Editing a minibinder against a Microviridae nonstructural protein

The target is a nonstructural protein from an unclassified member of the Microviridae, or possibly one domain of it: MKLNLYSIFDRKMNIYLTPFPARGEVDACRQISASFGDASMKQTPVGTNPGDFDLIHVGYFDDEMGDITKVMPLVIGNIAVIVGNSSSSTVPS

The starting minibinder: SYSEEDVERVAEVLADRIREAGASPFDDPELADYFVKTLGFYSRGFLERLREFAERNASDPAYRSVAEFVSRRLAQ

Every structure and outcome here is a computer prediction, and no binding was measured.

1. The first variant changes R to M at position 9 and R to F at position 17, both in the binder's first helix. R9 hydrogen bonds to target H57 and the M72 backbone and lies against V71 and L74, while R17 bonds to the target's I76 backbone. Predicted binding is severely impaired, and the starting design stays. No reliable complex emerges, probably because neither new side chain can donate an arginine's hydrogen bonds.

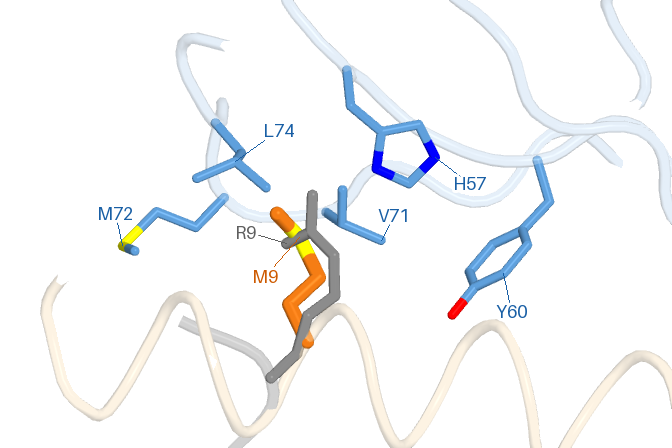
R to M at position 9 near H57, V71, M72 and L74, with the old side chain gray, the new one orange and target residues blue. The close-ups each come from a single predicted structure, whose polar contacts are dashed; the text counts only contacts that most of the models share.

2. Next are T to Q at position 38 and F to L at position 41 in helix 2, plus Y to V at position 42 in the following loop. On the target, T38 touches V75, F41 covers F9, R11, Y16, I56, P73 and V75, and Y42 contacts M72 and bonds to the P73 backbone. The result is a predicted affinity gain, and all three edits carry forward. Q38 hydrogen bonds to the P73 and V75 backbone and rests against L74 and V75. L41 keeps F9 and P73, V42 keeps M72, and binder V10 now meets M72 too. Glutamine's reach to the target strand plausibly helps, though the edits are not separated.

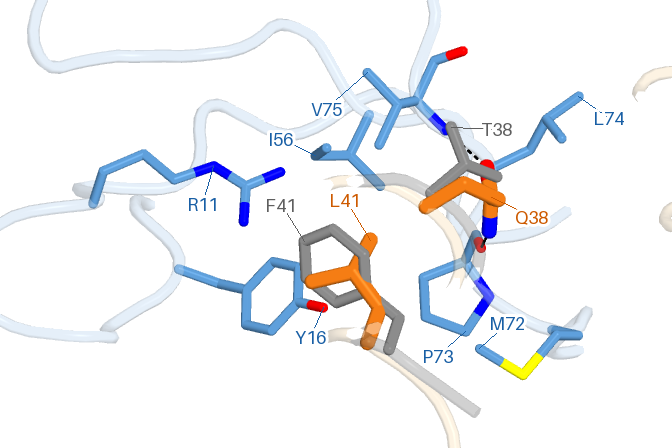
F to L at position 41 and T to Q at position 38, with target I56, P73, L74 and V75.

3. In helix 1, take D to K at position 6 and R to Y at position 17. D6 touches target V71 and M72 and bonds to the M72 backbone; R17 bonds to the I76 backbone. In silico, affinity should fall sharply, so variant 2 remains the best design so far. The binder has no dependable placement. Charge reversal at 6 or loss of the arginine could each be responsible.

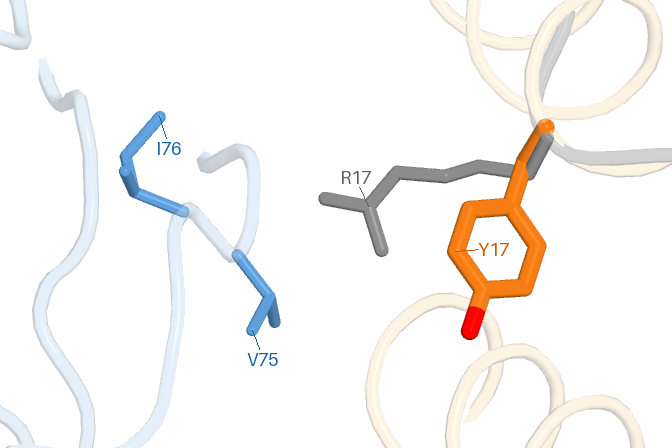
R to Y at position 17, overlaid on the earlier pose beside target V75 and I76.

4. This variant has Y to W at position 34 and K to Q at position 37, in helix 2. Y34 touches target V75 and bonds to its backbone, while K37 lies against R11 and forms a salt bridge with D54. The predicted outlook is strongly negative, and neither edit stays. W34 keeps the V75 contacts and Q37 keeps R11 but not the bridge. Binder D6 loses V71 and its M72 bond, while Y2 and D33 gain polar links to target K70 and R11. The bulkier ring may shift the binder's seating.

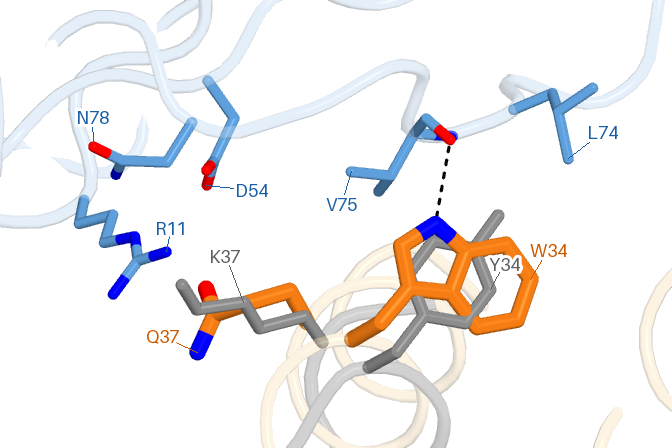
K to Q at position 37 and Y to W at position 34, near target R11, D54 and V75.

5. Now try V to D at position 10, K to R at position 37 and L to E at position 41. V10 touches target M72, K37 meets R11 and D54, and L41 sits against F9 and P73. With these edits, recognition is expected to deteriorate badly, so they are dropped. No convincing complex forms, likely because acids are costly to bury against nonpolar side chains.

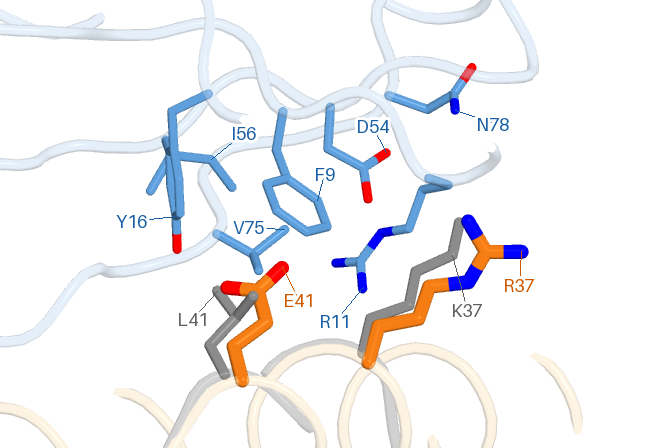
L to E at position 41 and K to R at position 37, overlaid on the earlier pose near target F9, R11, D54 and I56.

6. Helix 1 gets V to K at position 10 and R to T at position 17, replacing the contact with target M72 and the bond to the I76 backbone. Predicted affinity stands far below that of the best design so far, still variant 2. The docking is again uncertain. Lysine probably suits the methionine poorly, and threonine looks too short to reach I76.

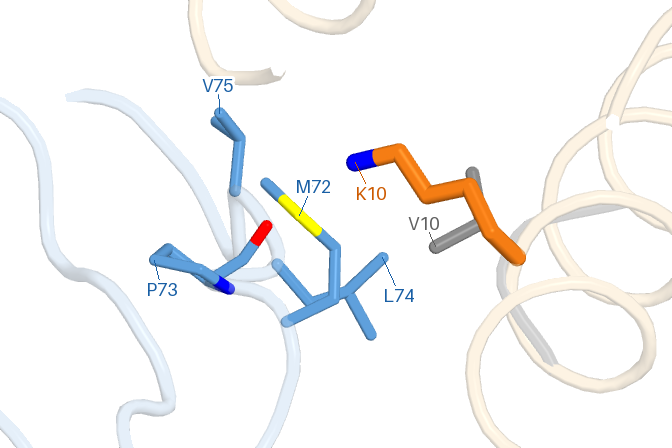
V to K at position 10, overlaid on the earlier pose beside target M72 and L74.

7. Here the edits are Y to W at position 2, V to R at position 42 and F to M at position 46. All three old residues touch target M72, and Y2, near the binder's N terminus, also runs along K70, V71 and P73. Modelled binding is greatly impaired, and the set is discarded. With no trustworthy structure, I can only guess that added bulk or charge upsets the group around M72.

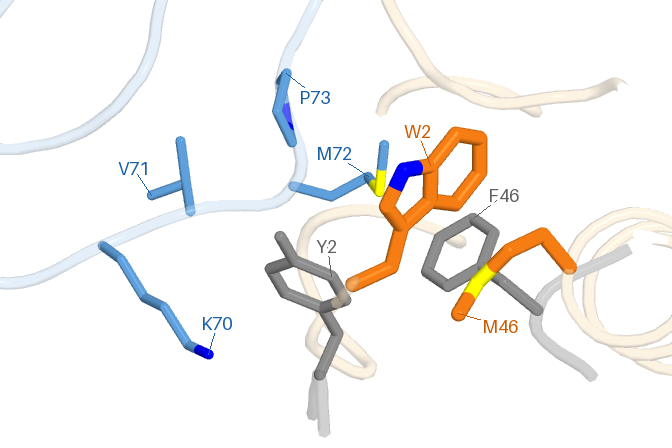
Y to W at position 2 and F to M at position 46, overlaid on the earlier pose along target K70 to P73.

8. This one pairs K to A at position 37 with F to M at position 46. K37 contacts target R11 and D54, and F46, in helix 3, contacts M72. Affinity is predicted to rise, and both edits are kept. A37 only grazes the target, and binder D33 forms a salt bridge with R11. M46 stays on M72, joined by binder L50, though D6 loses its backbone bond. Removing a positive charge beside R11 may help, as may a flexible neighbour for M72. Evidently the D54 bridge is dispensable, and M46 alone is unlikely to explain variant 7.

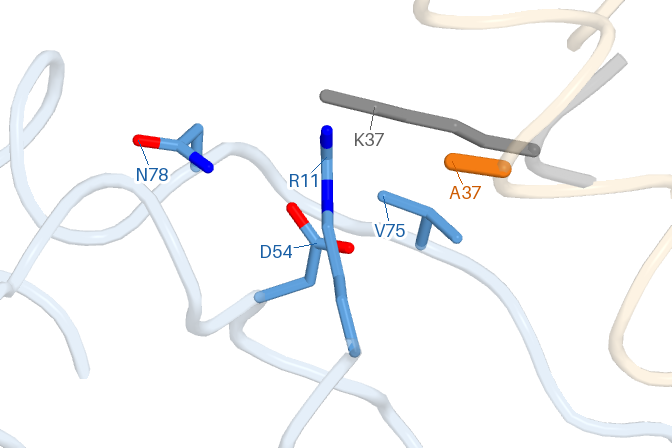
K to A at position 37, near target R11, D54 and V75.

9. Next come A to F at position 37 and Q to T at position 38. A37 brushes target R11, D54 and V75, while Q38 bonds to the P73 and V75 backbone. In silico, affinity should drop steeply, leaving variant 8 in place. The binding mode is unresolved. The ring may crowd the target just as the shorter threonine gives up its grip on the strand.

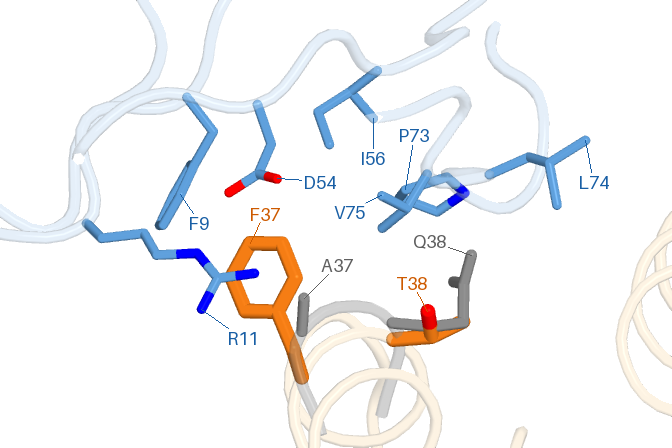
A to F at position 37 and Q to T at position 38, with target R11, D54, P73 and V75.

10. The edits are E to R at position 8, in helix 1, and F to E at position 26, in a loop. Neither old residue consistently touches the target. The computed outlook is positive, and both carry forward. The new residues also stay clear of the target, and binder D6 loses its contact with V71. The contacts do not explain the gain; an effect on the binder's own fold is possible.

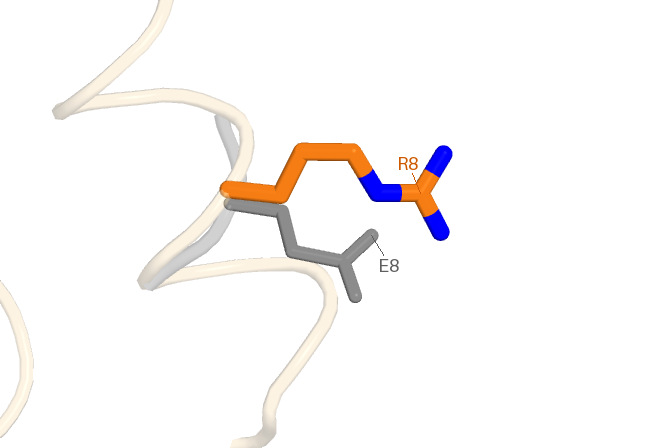
E to R at position 8, with no target residue close enough to draw.

11. Now make D to T at position 33, A to M at position 37 and L to M at position 50. D33 pairs with target R11, A37 is at the fringe of the interface, and L50 touches M72. Recognition is predicted to worsen greatly, so variant 10 stays. T33 hardly reaches R11, M37 presses against F9 and R11, and M50 keeps M72. The extra nonpolar contact may be a poor trade for the salt bridge.

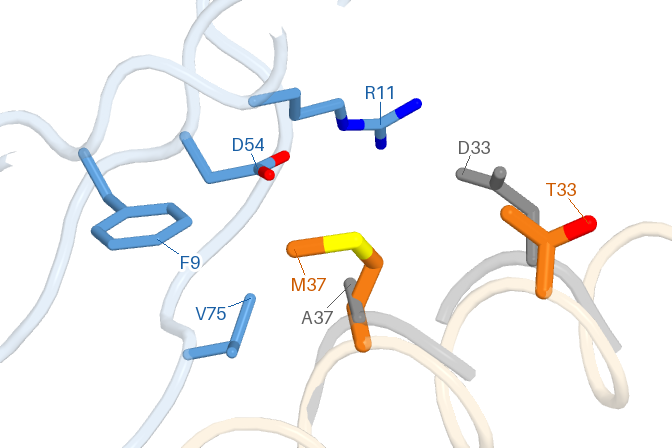
A to M at position 37 and D to T at position 33, near target F9, R11 and D54.

12. This variant has Y to L at position 34 and L to M at position 41. Y34 touches and bonds to target V75, and L41 by now covers F9, I56, P73 and V75. Expected affinity falls below that of the best design so far, and neither edit stays. L34 still touches V75 and M41 adds Y16, while binder R17 and A37 gain V75 contacts. Leucine cannot make the tyrosine's hydrogen bond, which may outweigh those additions.

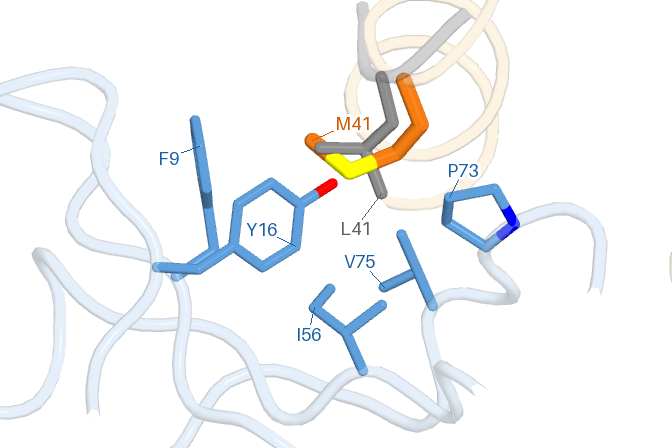
L to M at position 41, among target F9, Y16, I56, P73 and V75.

13. Take E to D at position 12 with Q to T at position 38. E12 has no lasting target contact, whereas Q38 bonds to the P73 and V75 backbone. Predicted binding is heavily impaired, and the pair is rejected. D12 remains off the interface, and T38 merely skims V75. This comes close to isolating position 38 and suggests that glutamine's bonds matter, although aspartate could also weaken helix 1.

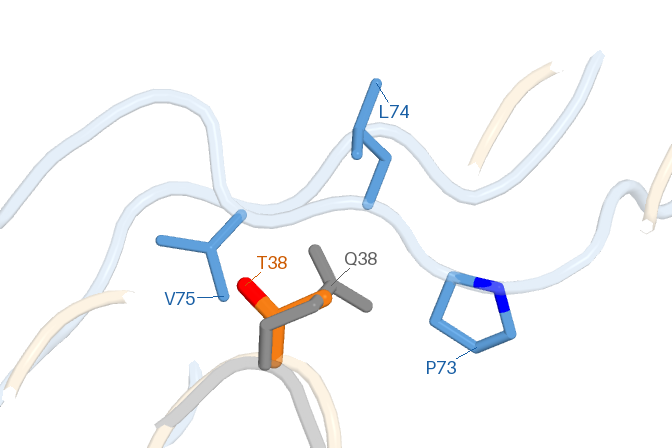
Q to T at position 38, beside target P73, L74 and V75.

14. Next are R to Y at position 9 and Q to Y at position 38. R9 bonds to target H57 and the M72 backbone, and Q38 to the P73 and V75 backbone; both touch L74. A large affinity loss is predicted, so variant 10 stays. No clear binding position is found. Stiff rings probably cannot reproduce the bonding of these flexible polar side chains.

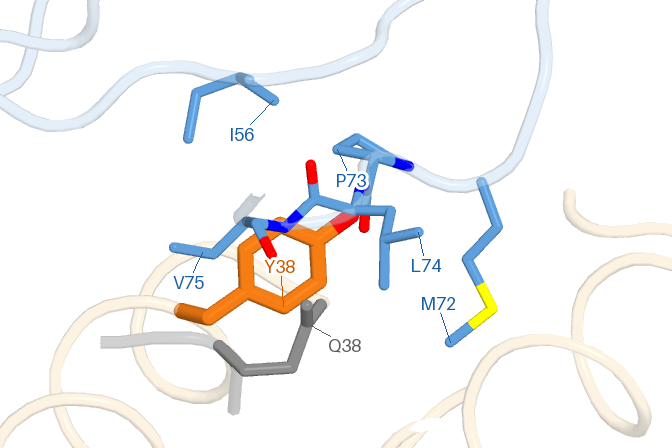
Q to Y at position 38, overlaid on the earlier pose along target M72 to V75.

15. Here we have S to D at position 1, Y to E at position 34 and M to I at position 46. S1 just brushes target K70, Y34 holds V75, and M46 touches M72. In silico, affinity should decrease, and the edits are dropped. D1 still only brushes K70, I46 keeps M72, and binder V7 joins it. E34 loses hold of the target and binder R17 loses its I76 bond, so loosening at that end of the strand is a plausible cause.

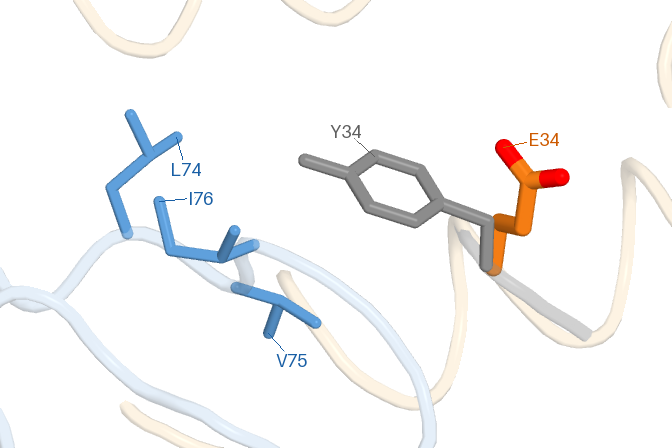
Y to E at position 34, near target L74, V75 and I76.

16. This variant combines Q to Y at position 38 with V to F at position 42. Q38 bonds to the target's P73 and V75 backbone, and V42 touches M72. The modelled outlook is very negative, and neither is kept. Y38 retains the P73 bond but not the V75 one, and F42 meets P73 instead of M72. Binder Y2 loses K70 and V71, and R9 loses its H57 bond, suggesting that the rings push the binder out of position.

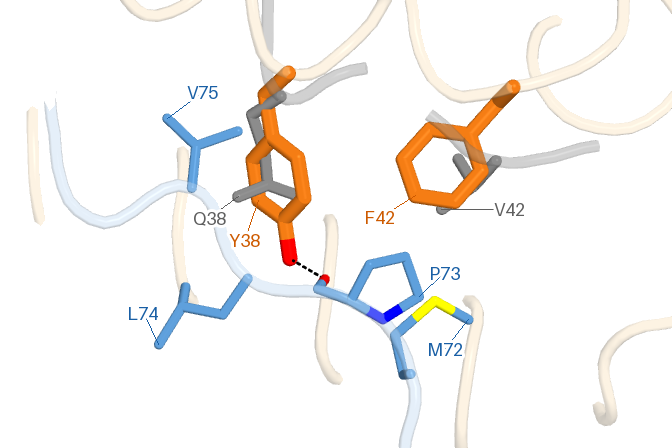
Q to Y at position 38 and V to F at position 42, along target M72 to V75.

17. Now try Q to N at position 38, L to I at position 41 and V to A at position 42. Q38 spans target P73 to V75, L41 covers the F9 and I56 patch, and V42 touches M72. Recognition is expected to deteriorate sharply, so variant 10 stays. I41 keeps leucine's partners, but N38 engages only V75 and A42 no longer reaches the target. Shortening these side chains likely costs more than binder D6 and V10 gain along the strand.

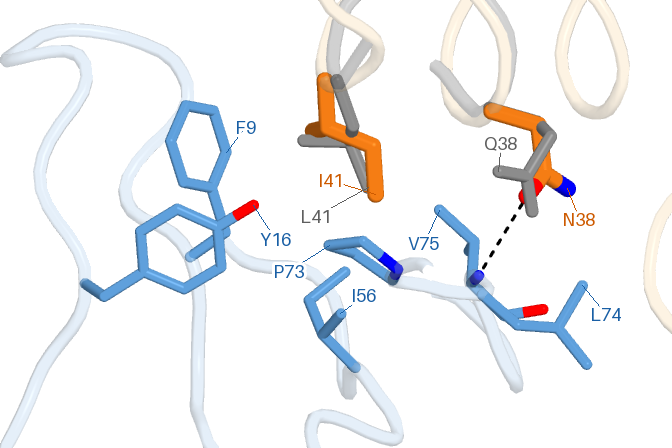
L to I at position 41 and Q to N at position 38, with target F9, I56, P73 and V75.

18. The edits are E to I at position 30, V to I at position 42 and M to R at position 46. E30 makes no regular target contact, while V42 and M46 touch M72. Predicted affinity sits below that of the best design so far, and the set is dropped. I30 stays off the interface, and I42 and R46 both keep M72. Binder R9 lies closer against H57 but loses its M72 backbone bond. A charge beside the methionine may be unwelcome, but the contacts leave the cause open.

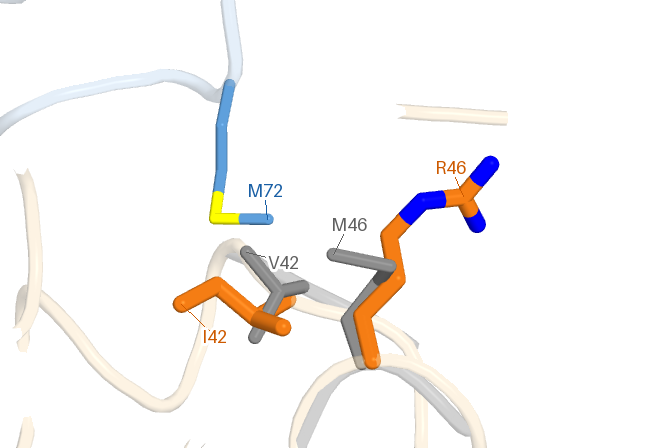
M to R at position 46 and V to I at position 42, beside target M72.

19. This variant has A to I at position 37 and L to Y at position 41. A37 grazes target R11, D54 and V75, and L41 covers F9, I56, P73 and V75. Computed binding is strongly impaired, and neither edit stays. I37 adds no firm contact, while Y41 adds Y16 and a hydrogen bond to D54. Binder D6 and V10 gain contacts, but R17 loses its I76 bond. The added bulk may tilt the binder.

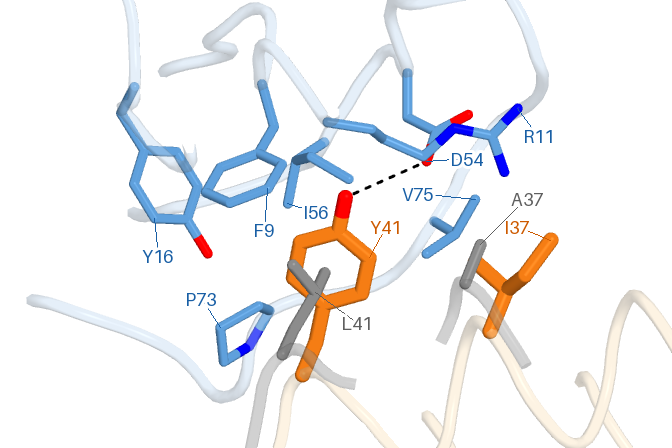
L to Y at position 41 and A to I at position 37, with target F9, Y16, D54 and V75.

The best design overall is variant 10, which carries R8, E26, A37, Q38, L41, V42 and M46. Its modelled interface is confident, and its predicted binding is far better than that of the starting design.

Final sequence: SYSEEDVRRVAEVLADRIREAGASPEDDPELADYFVAQLGLVSRGMLERLREFAERNASDPAYRSVAEFVSRRLAQ

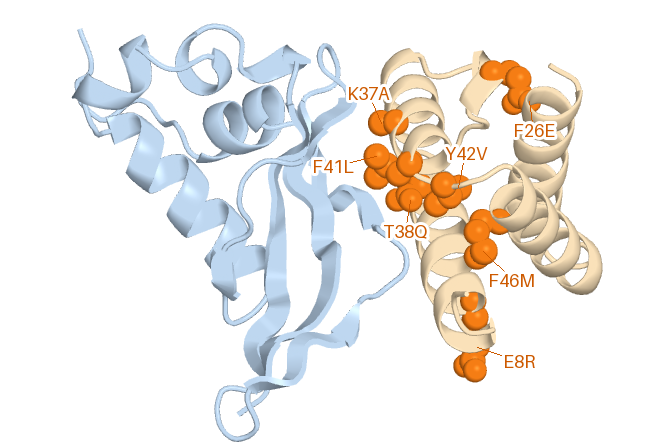
The final complex, with the target pale blue, the binder pale orange and side chains that differ from the start as orange spheres.

So what does this target want? The predictions favor a binder that follows the target from K70 to I76 and hydrogen bonds to its exposed backbone. Binder R9, R17, Y34 and Q38 supply those bonds, with the clearest case for glutamine at 38. They also favor a largely nonpolar cradle for target M72, built from binder Y2, V10, V42, M46 and L50 with D6 alongside. Binder V13 rests against target L74, leucine at 41 suits the patch of F9, I56, P73 and V75, and an acid at 33 with a small residue at 37 suits R11.

The predictions disfavor new charges at 10, 41, 42 or 46, added bulk at 37, 38, 41 or 42, shorter side chains at 38, and replacing either interface arginine. Extra contacts often accompany weaker predicted binding, so they are a poor guide alone. Since every variant combines edits, these preferences for single positions remain inferences.